A binder for this site on a Bacillaceae Rieske 2Fe-2S domain-containing protein has to satisfy a chemically mixed surface, where hydrophobic side chains sit among loop backbone groups and charges of both signs. The binder here is a nanobody.

Target sequence: MKQLVCKVDELASGEMKSFEIRNRKIVLVRNGDEFHAVSGICPHQAALMGEGHLKGTTLTTSEVGHYCYGKDRQIITCPWHHYEFDVTTGVSLFDSEYKLKTYNVEVTNDEVLIDI

Starting nanobody: QVQLQESGGGLVQAGGSLRLSCAGSGRGVTFNTMAWFRQAPGKEREFVSSIRLDLGSTVYRDSVKGRFTIARDNAANAVYLQMNSLKPEDTAVYYCAAFDKRTLREYWGQGTQVTVSS

In silico complex, binder last:
């Protein structure tokens, strides 16, 4: 069922905001014109993900010994145990034991909706 | 079908105690973590306590450490929150939550009211 979260202009690019929708904590992340919605509850021990941080991560390049910073504002960190998840997929960066639930997002008429 | 049901809420005087229970139903369901959250009128829902069902490790909100104890009973598919030395600021609806990391499902109860009078 689609649920209204906010208007598009309520969240700037590179920011995240926590919402409560139908008794669930949801974190909405904006990156440019893309919005991503993830569970606001870390699957490890129920920390509030909205109290964490958005960041990027170190990526390898084709040149040996060279690294770059990428996925800026696409990685969300858990505030307690530093679990890191890609907000687009929910996949943990370095620990496949945990995955963060994602929700489908739709933007229509300047409104951000999620399917929950 | 998984359902969570809280019980044990009520009215208590400051300094008193209550024990909340949360029972889960559903065959073949294994939760990795169960937790208690609470929400006072006009405030956002906040974390209270959690327990990992595999290791038994616990976490508590700072303001309840030493007063609240979370415990599991895996045979009964239940968790409990023993709340001692209650304060008026503990007044809220208390919600049980359970998380299944394999299916990514979150389960929430309907809540039980705790009211602490001064």
């Amino acid at each position: 069922m689609k649920q209204l979260v906010c208007k598009v202009d309520e969240l700037a690019s590179g920011e995240m905001k926590s919402f409560e929708i139908r008794n669930r904590k949801i974190v909405l992340v904006r990156n440019g014109d893309e919005f991503h919605a993830v569970s606001g509850i870390c699957p490890h021990q129920a920390a509030l993900m909205g109290e964490g941080h958005l960041k990027g991560t170190t990526l390898t390049t084709s040149e040996v010994g060279h690294y770059c910073y990428g996925k800026d504002r696409q990685i969300i960190t858990c505030p307690w145990h530093h679990y890191e998840f890609d907000v687009t997929t929910g996949v943990s960066l370095f620990d496949s034991e945990y995955k963060l639930k994602t929700y489908n997002v739709e933007v229509t008429n300047d409104e951000v909706l999620i399917d929950i | 079908q998984v359902q969570l049901q809280e019980s044990g809420g009520g009215l208590v005087q400051a300094g008193g105690s209550l024990r909340l229970s949360c029972a889960g139903s559903g065959r073949g369901v294994t939760f990795n973590t169960m937790a208690w959250f609470r929400q006072a009128p006009g405030k956002e829902r906040e974390f209270v306590s959690s327990i990992r069902l595999d290791l038994g490790s616990t976490v508590y909100r700072d303001s309840v450490k030493g007063r609240f104890t979370i415990a599991r009973d895996n045979a009964a598919n239940a968790v409990y929150l023993q709340m001692n030395s209650l304060k008026p600021e503990d007044t809220a609806v208390y919600y049980c939550a359970a998380f299944d990391k394999r299916t990514l499902r979150e389960y929430w109860g309907q809540g039980t009211q705790v009211t602490v009078s001064s």

All structures and outcomes come from computation, not experiment. Numbering runs sequentially along each chain, without an antibody scheme.

## Trial 1

With methionine in place of Phe99 and leucine in place of Glu106, both in the binder's CDR3, predicted affinity falls. Originally, Phe99 packs against target Ile41 and Ala46, and Glu106 hydrogen-bonds to target Ser39. Leucine cannot make that bond, but the variant has no reliable pose to confirm a cause.

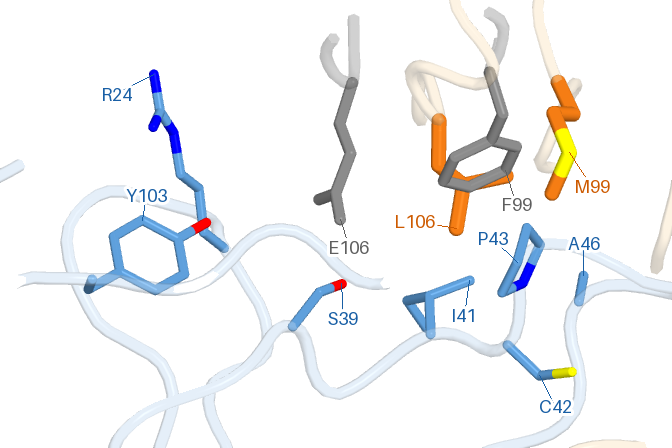
Met99 and Leu106 near target Ser39, Ile41 and Ala46, with old side chains gray, new ones orange and target residues blue. In every panel, a dashed line is a polar contact in that particular model; the text follows the consensus of the predictions, so the two can differ.

## Trial 2

A binder with leucine in place of Phe99 and glutamine in place of Glu106 is predicted to bind less tightly than the starting design. Its placement is uncertain. Glutamine can still hydrogen-bond, so the missing ring or charge could matter.

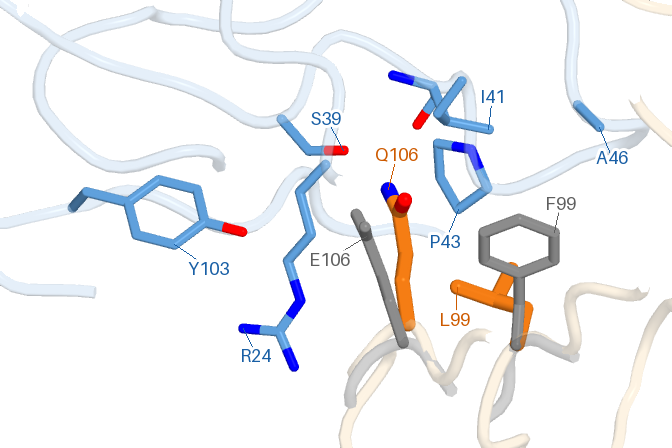
Leu99 and Gln106 on the earlier pose, near target Ser39 and Ile41.

## Trial 3

With alanine in place of Ser57 (CDR2) and glutamine in place of Lys101 (CDR3), binding is expected to stay about level. Binder residue 57 bonds to target Gln45 through its backbone, which alanine preserves. Gln101 gives up a salt bridge to target Glu97 but gains packing on Pro43 and a bond to Lys99's backbone, while binder Arg52 bonds to target Tyr98. These may offset each other, and neither substitution is kept.

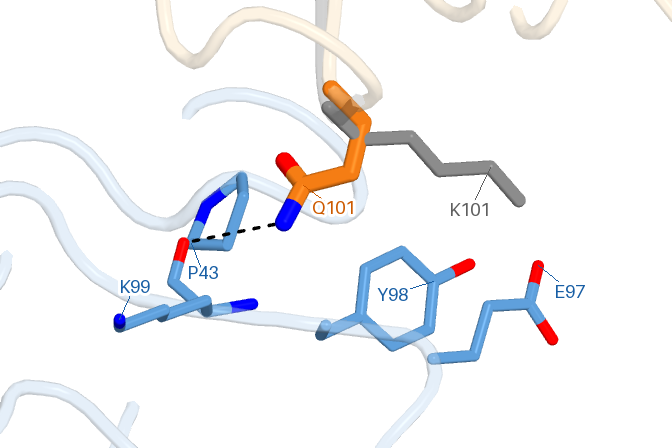
Gln101 beside target Pro43, Glu97, Tyr98 and Lys99.

## Trial 4

Put leucine in place of Ser50 (CDR2) and tryptophan in place of Lys101, and modelled affinity drops. The binder's serine bonds to the backbone of target Gln45, and its lysine pairs with target Glu97. Neither replacement offers equivalent chemistry, though no dependable pose emerges.

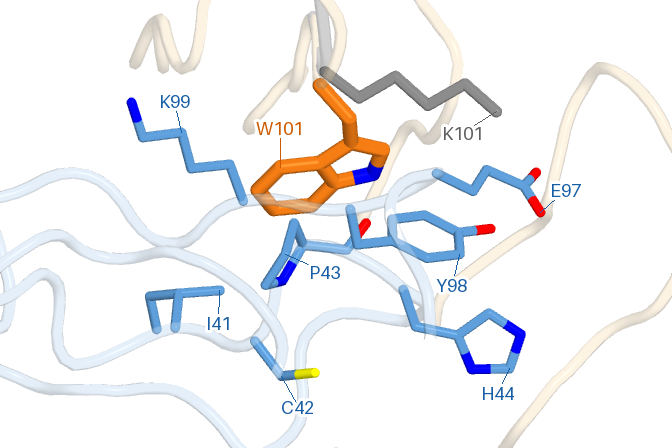
Trp101 on the earlier pose, near target Glu97 and Tyr98.

## Trial 5

The variant with lysine in place of Ser57 and tryptophan in place of Glu106 is predicted to bind less tightly. Its contacts are unresolved. Both binder side chains grow, so crowding near target Gln45 or Ser39 is plausible.

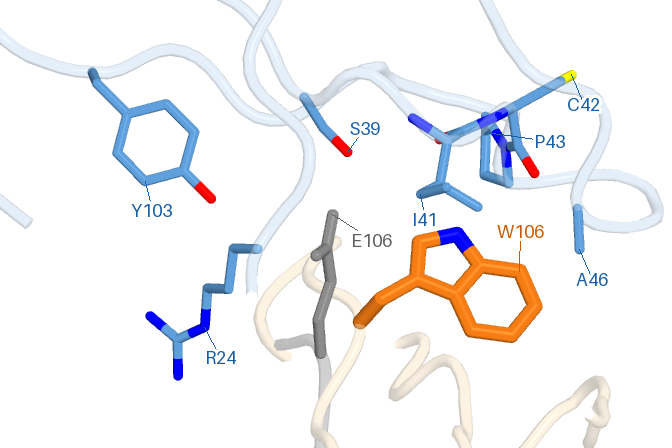
Trp106 on the earlier pose, near target Arg24 and Ser39.

## Trial 6

With serine in place of Arg52 (CDR2) and valine in place of Leu104 (CDR3), binding is expected to decrease. Binder Arg52 bonds to target His44 and lies against Gln45, while Leu104 rests on target Lys99 and Lys101. Shorter side chains may not reach, although the new arrangement is unclear.

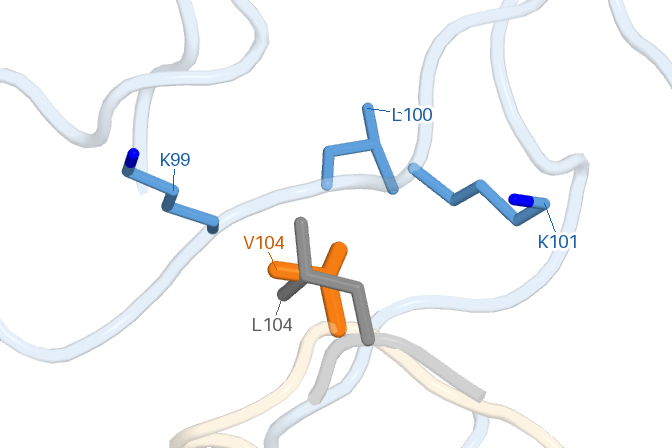
Val104 beside target Lys99 and Lys101.

## Trial 7

Give the binder isoleucine in place of Phe99 and glycine in place of Glu106, and computed affinity falls, with no convincing pose. The ring on target Ile41 and the side chain bonding to Ser39 again vanish together, so their contributions cannot be separated.

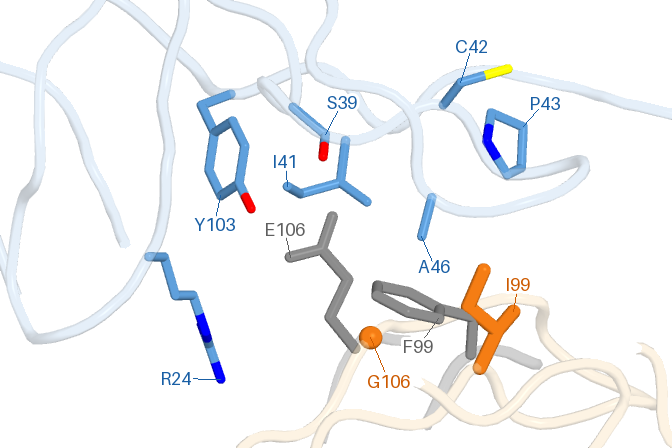
Ile99 and Gly106 on the earlier pose, near target Ser39 and Ile41.

## Trial 8

A binder with histidine in place of Thr33 (CDR1) and methionine in place of Val59 (CDR2) is predicted to bind more tightly. His33 keeps threonine's bond to the backbone of target His44, adds one to Pro43's backbone, and spreads its packing from Gln45 across Pro43 to Ala46. Met59 covers target Gln45 and Trp80, as valine does, and binder Phe37 gains contact with target Leu48. Broader packing may explain the gain, and the variant with this pair becomes the best design so far.

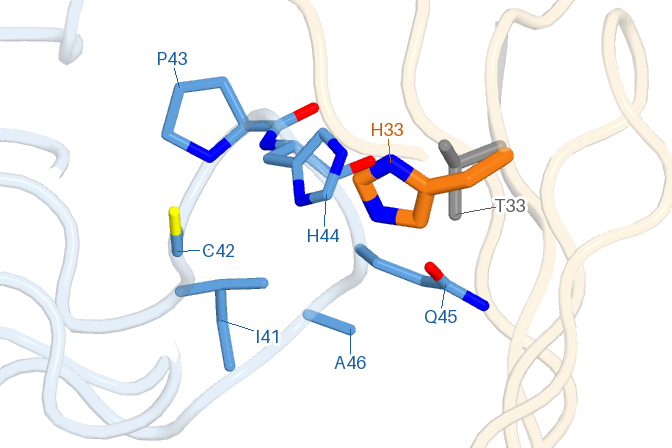
His33 against target Pro43, His44, Gln45 and Ala46.

## Trial 9

With tyrosine in place of Phe99 and arginine in place of Leu104, binding is expected to fall sharply below the best design so far. There, binder Phe99 now rests on target Pro43, and Leu104 on target Lys99 and Lys101. Arginine might repel those lysines, but the pose is too uncertain to tell.

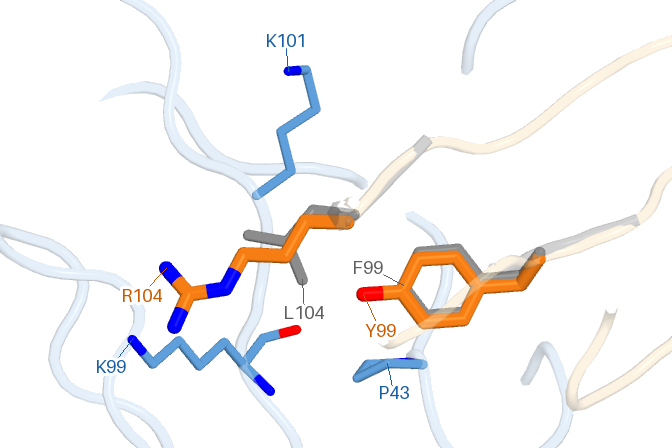
Tyr99 and Arg104 on the earlier pose, near target Pro43, Lys99 and Lys101.

## Trial 10

Put glycine in place of Ala35 (CDR1) and tyrosine in place of Ile51 (CDR2), and predicted affinity plunges. The original binder residues only graze target Ala46 and Gln45, respectively, so contacts explain little. No stable placement emerges, and the nanobody's own fold may be disturbed.

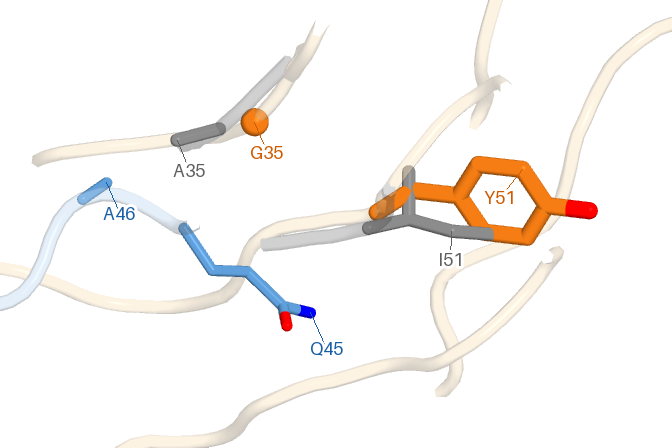
Gly35 and Tyr51 on the earlier pose, near target Gln45 and Ala46.

## Trial 11

The variant with aspartate in place of Asn32 (CDR1) and arginine in place of Ser50 is predicted to bind far less tightly. These binder residues bond to the target backbone at Pro43 and Gln45, respectively. Aspartate lacks asparagine's donor group and arginine needs much more room than serine, though no trustworthy pose tests either explanation.

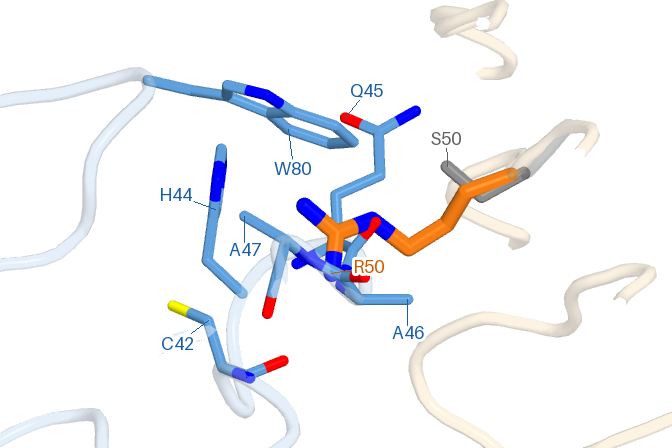
Arg50 on the earlier pose, near target Gln45, Ala46 and Trp80.

## Trial 12

With tryptophan in place of Phe99 and tyrosine in place of Leu104, binding is expected to decrease steeply. The model cannot settle this binder's position. The added bulk may fit poorly against target Pro43 or the two lysines.

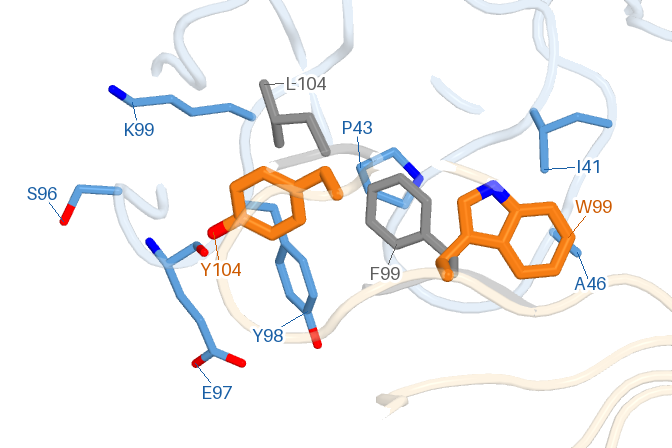
Trp99 and Tyr104 on the earlier pose, near target Pro43 and Lys99.

## Trial 13

Put tryptophan in place of Ala97 (CDR3) and tyrosine in place of Phe99, and predicted affinity rises. Alanine has no consistent target contact, whereas Trp97 covers target Ile41, Cys42, Pro43 and Ala46, a largely nonpolar patch suited to a broad ring. Tyr99 stays on Pro43, adds packing on target Tyr98, and bonds to the backbone of target Glu97 and Lys99, plausibly through its hydroxyl.

Binder Asn32 and His33 lose their bonds to Pro43, while His33 gains one to Tyr98. Both substitutions carry forward. Since Tyr99 also appears in trial 9, its effect probably depends on its companions.

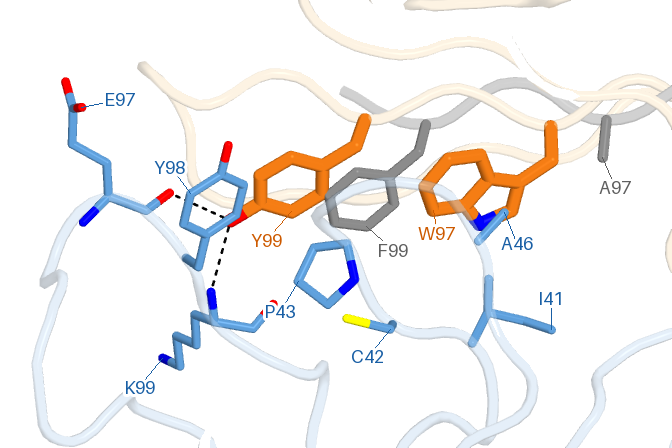
Trp97 and Tyr99 against target Ile41, Pro43, Ala46 and Tyr98.

## Trial 14

A binder with tyrosine in place of Ser57 and aspartate in place of Tyr99 is predicted to bind far less tightly, and its pose is unresolved. Ser57 hardly meets target Gln45 at this stage. Aspartate removes the ring on target Pro43 and Tyr98 and could bring negative charge near Glu97.

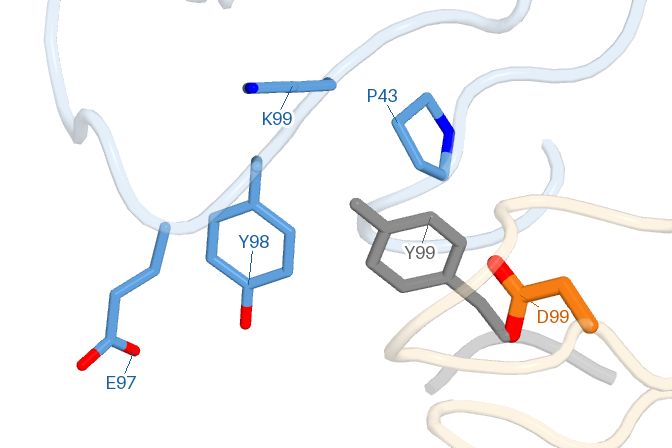
Asp99 near target Pro43, Glu97 and Tyr98.

## Trial 15

With histidine in place of Tyr99 and arginine in place of Lys101, binding is expected to weaken greatly. Arginine retains the charge that pairs with target Glu97, but changes its shape, and histidine may be too short for tyrosine's backbone bonds. Without a credible pose, both remain guesses.

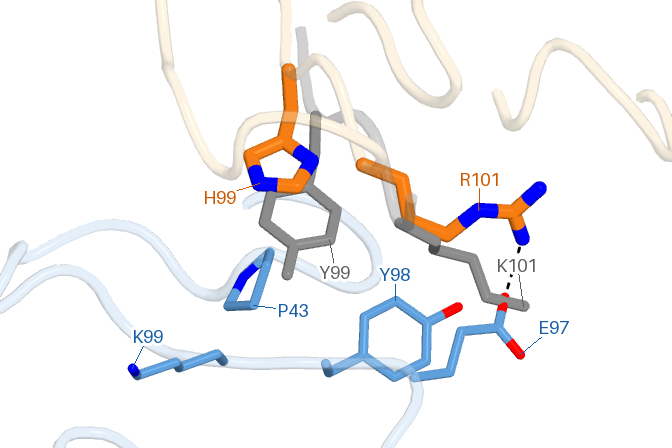
His99 and Arg101 near target Glu97, Tyr98 and Lys99.

## Trial 16

Put threonine back in place of His33, with alanine in place of Ser57, and predicted affinity rises greatly. Thr33 trades histidine's bond to target Tyr98 for one to His44's backbone and packs on both His44 and Gln45. Ala57 restores the backbone bond to Gln45, although binder Arg45 loosens its hold on target Asn23.

With Trp97 now on Pro43, the smaller residue at 33 may suit the loop better. Neither substitution is isolated, and both are kept.

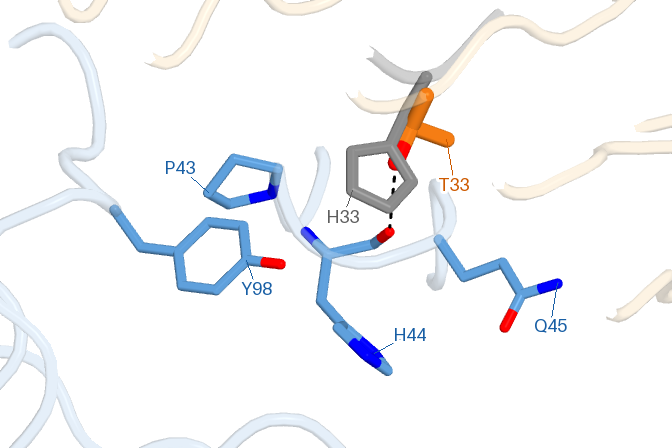
Thr33 beside target His44, Gln45 and Tyr98.

## Trial 17

The variant with lysine in place of Ser50 and histidine in place of Thr58 (CDR2) is predicted to bind far less tightly, with no reliable placement. Binder Thr58 only brushes target Gln45, while Ser50 packs on it and bonds to its backbone. Crowding at 50 would fit the leucine and arginine variants too.

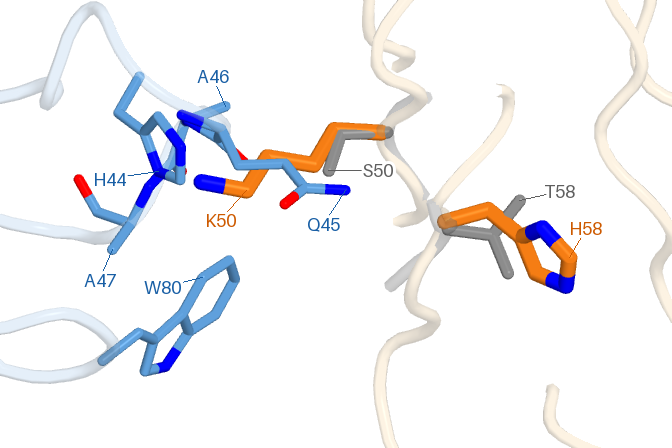
Lys50 and His58 on the earlier pose, near target Gln45 and Trp80.

## What the target wants

The best design overall comes from trial 16. It differs from the start by Ala57, Met59, Trp97 and Tyr99, and is predicted to bind far better, with a confidently modelled interface.

Final sequence: QVQLQESGGGLVQAGGSLRLSCAGSGRGVTFNTMAWFRQAPGKEREFVSSIRLDLGATMYRDSVKGRFTIARDNAANAVYLQMNSLKPEDTAVYYCWAYDKRTLREYWGQGTQVTVSS

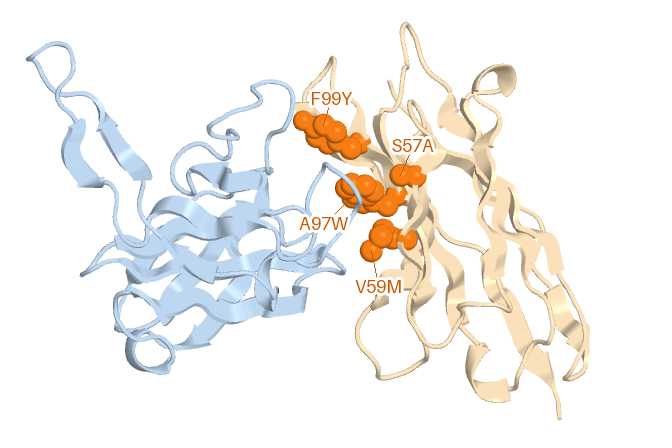
The final complex, with the target pale blue, the binder pale orange and side chains that differ from the start as orange spheres.

The predictions favor aromatic cover for the target's Ile41, Pro43 and Ala46, shared among binder Trp97, Phe37 and Phe47, with Tyr99 adding backbone bonds at target Glu97 and Lys99. Around target His44 and Gln45, they favor compact, polar Thr33 and Ser50, small Ala57, the reach of Arg52, and hydrophobic Met59 extending to Trp80. At the edges, binder Leu104 packs on target Lys99, Glu106 bonds to Ser39, and Glu44 and Lys101 pair with target Lys25 and Glu97, though the latter bridge seems replaceable.

They argue against large side chains at binder positions 50 and 57, and against giving up the six-membered ring at 99 or replacing Leu104 or Glu106. Every substitution was tested with a partner, so these preferences are inferences from pairs.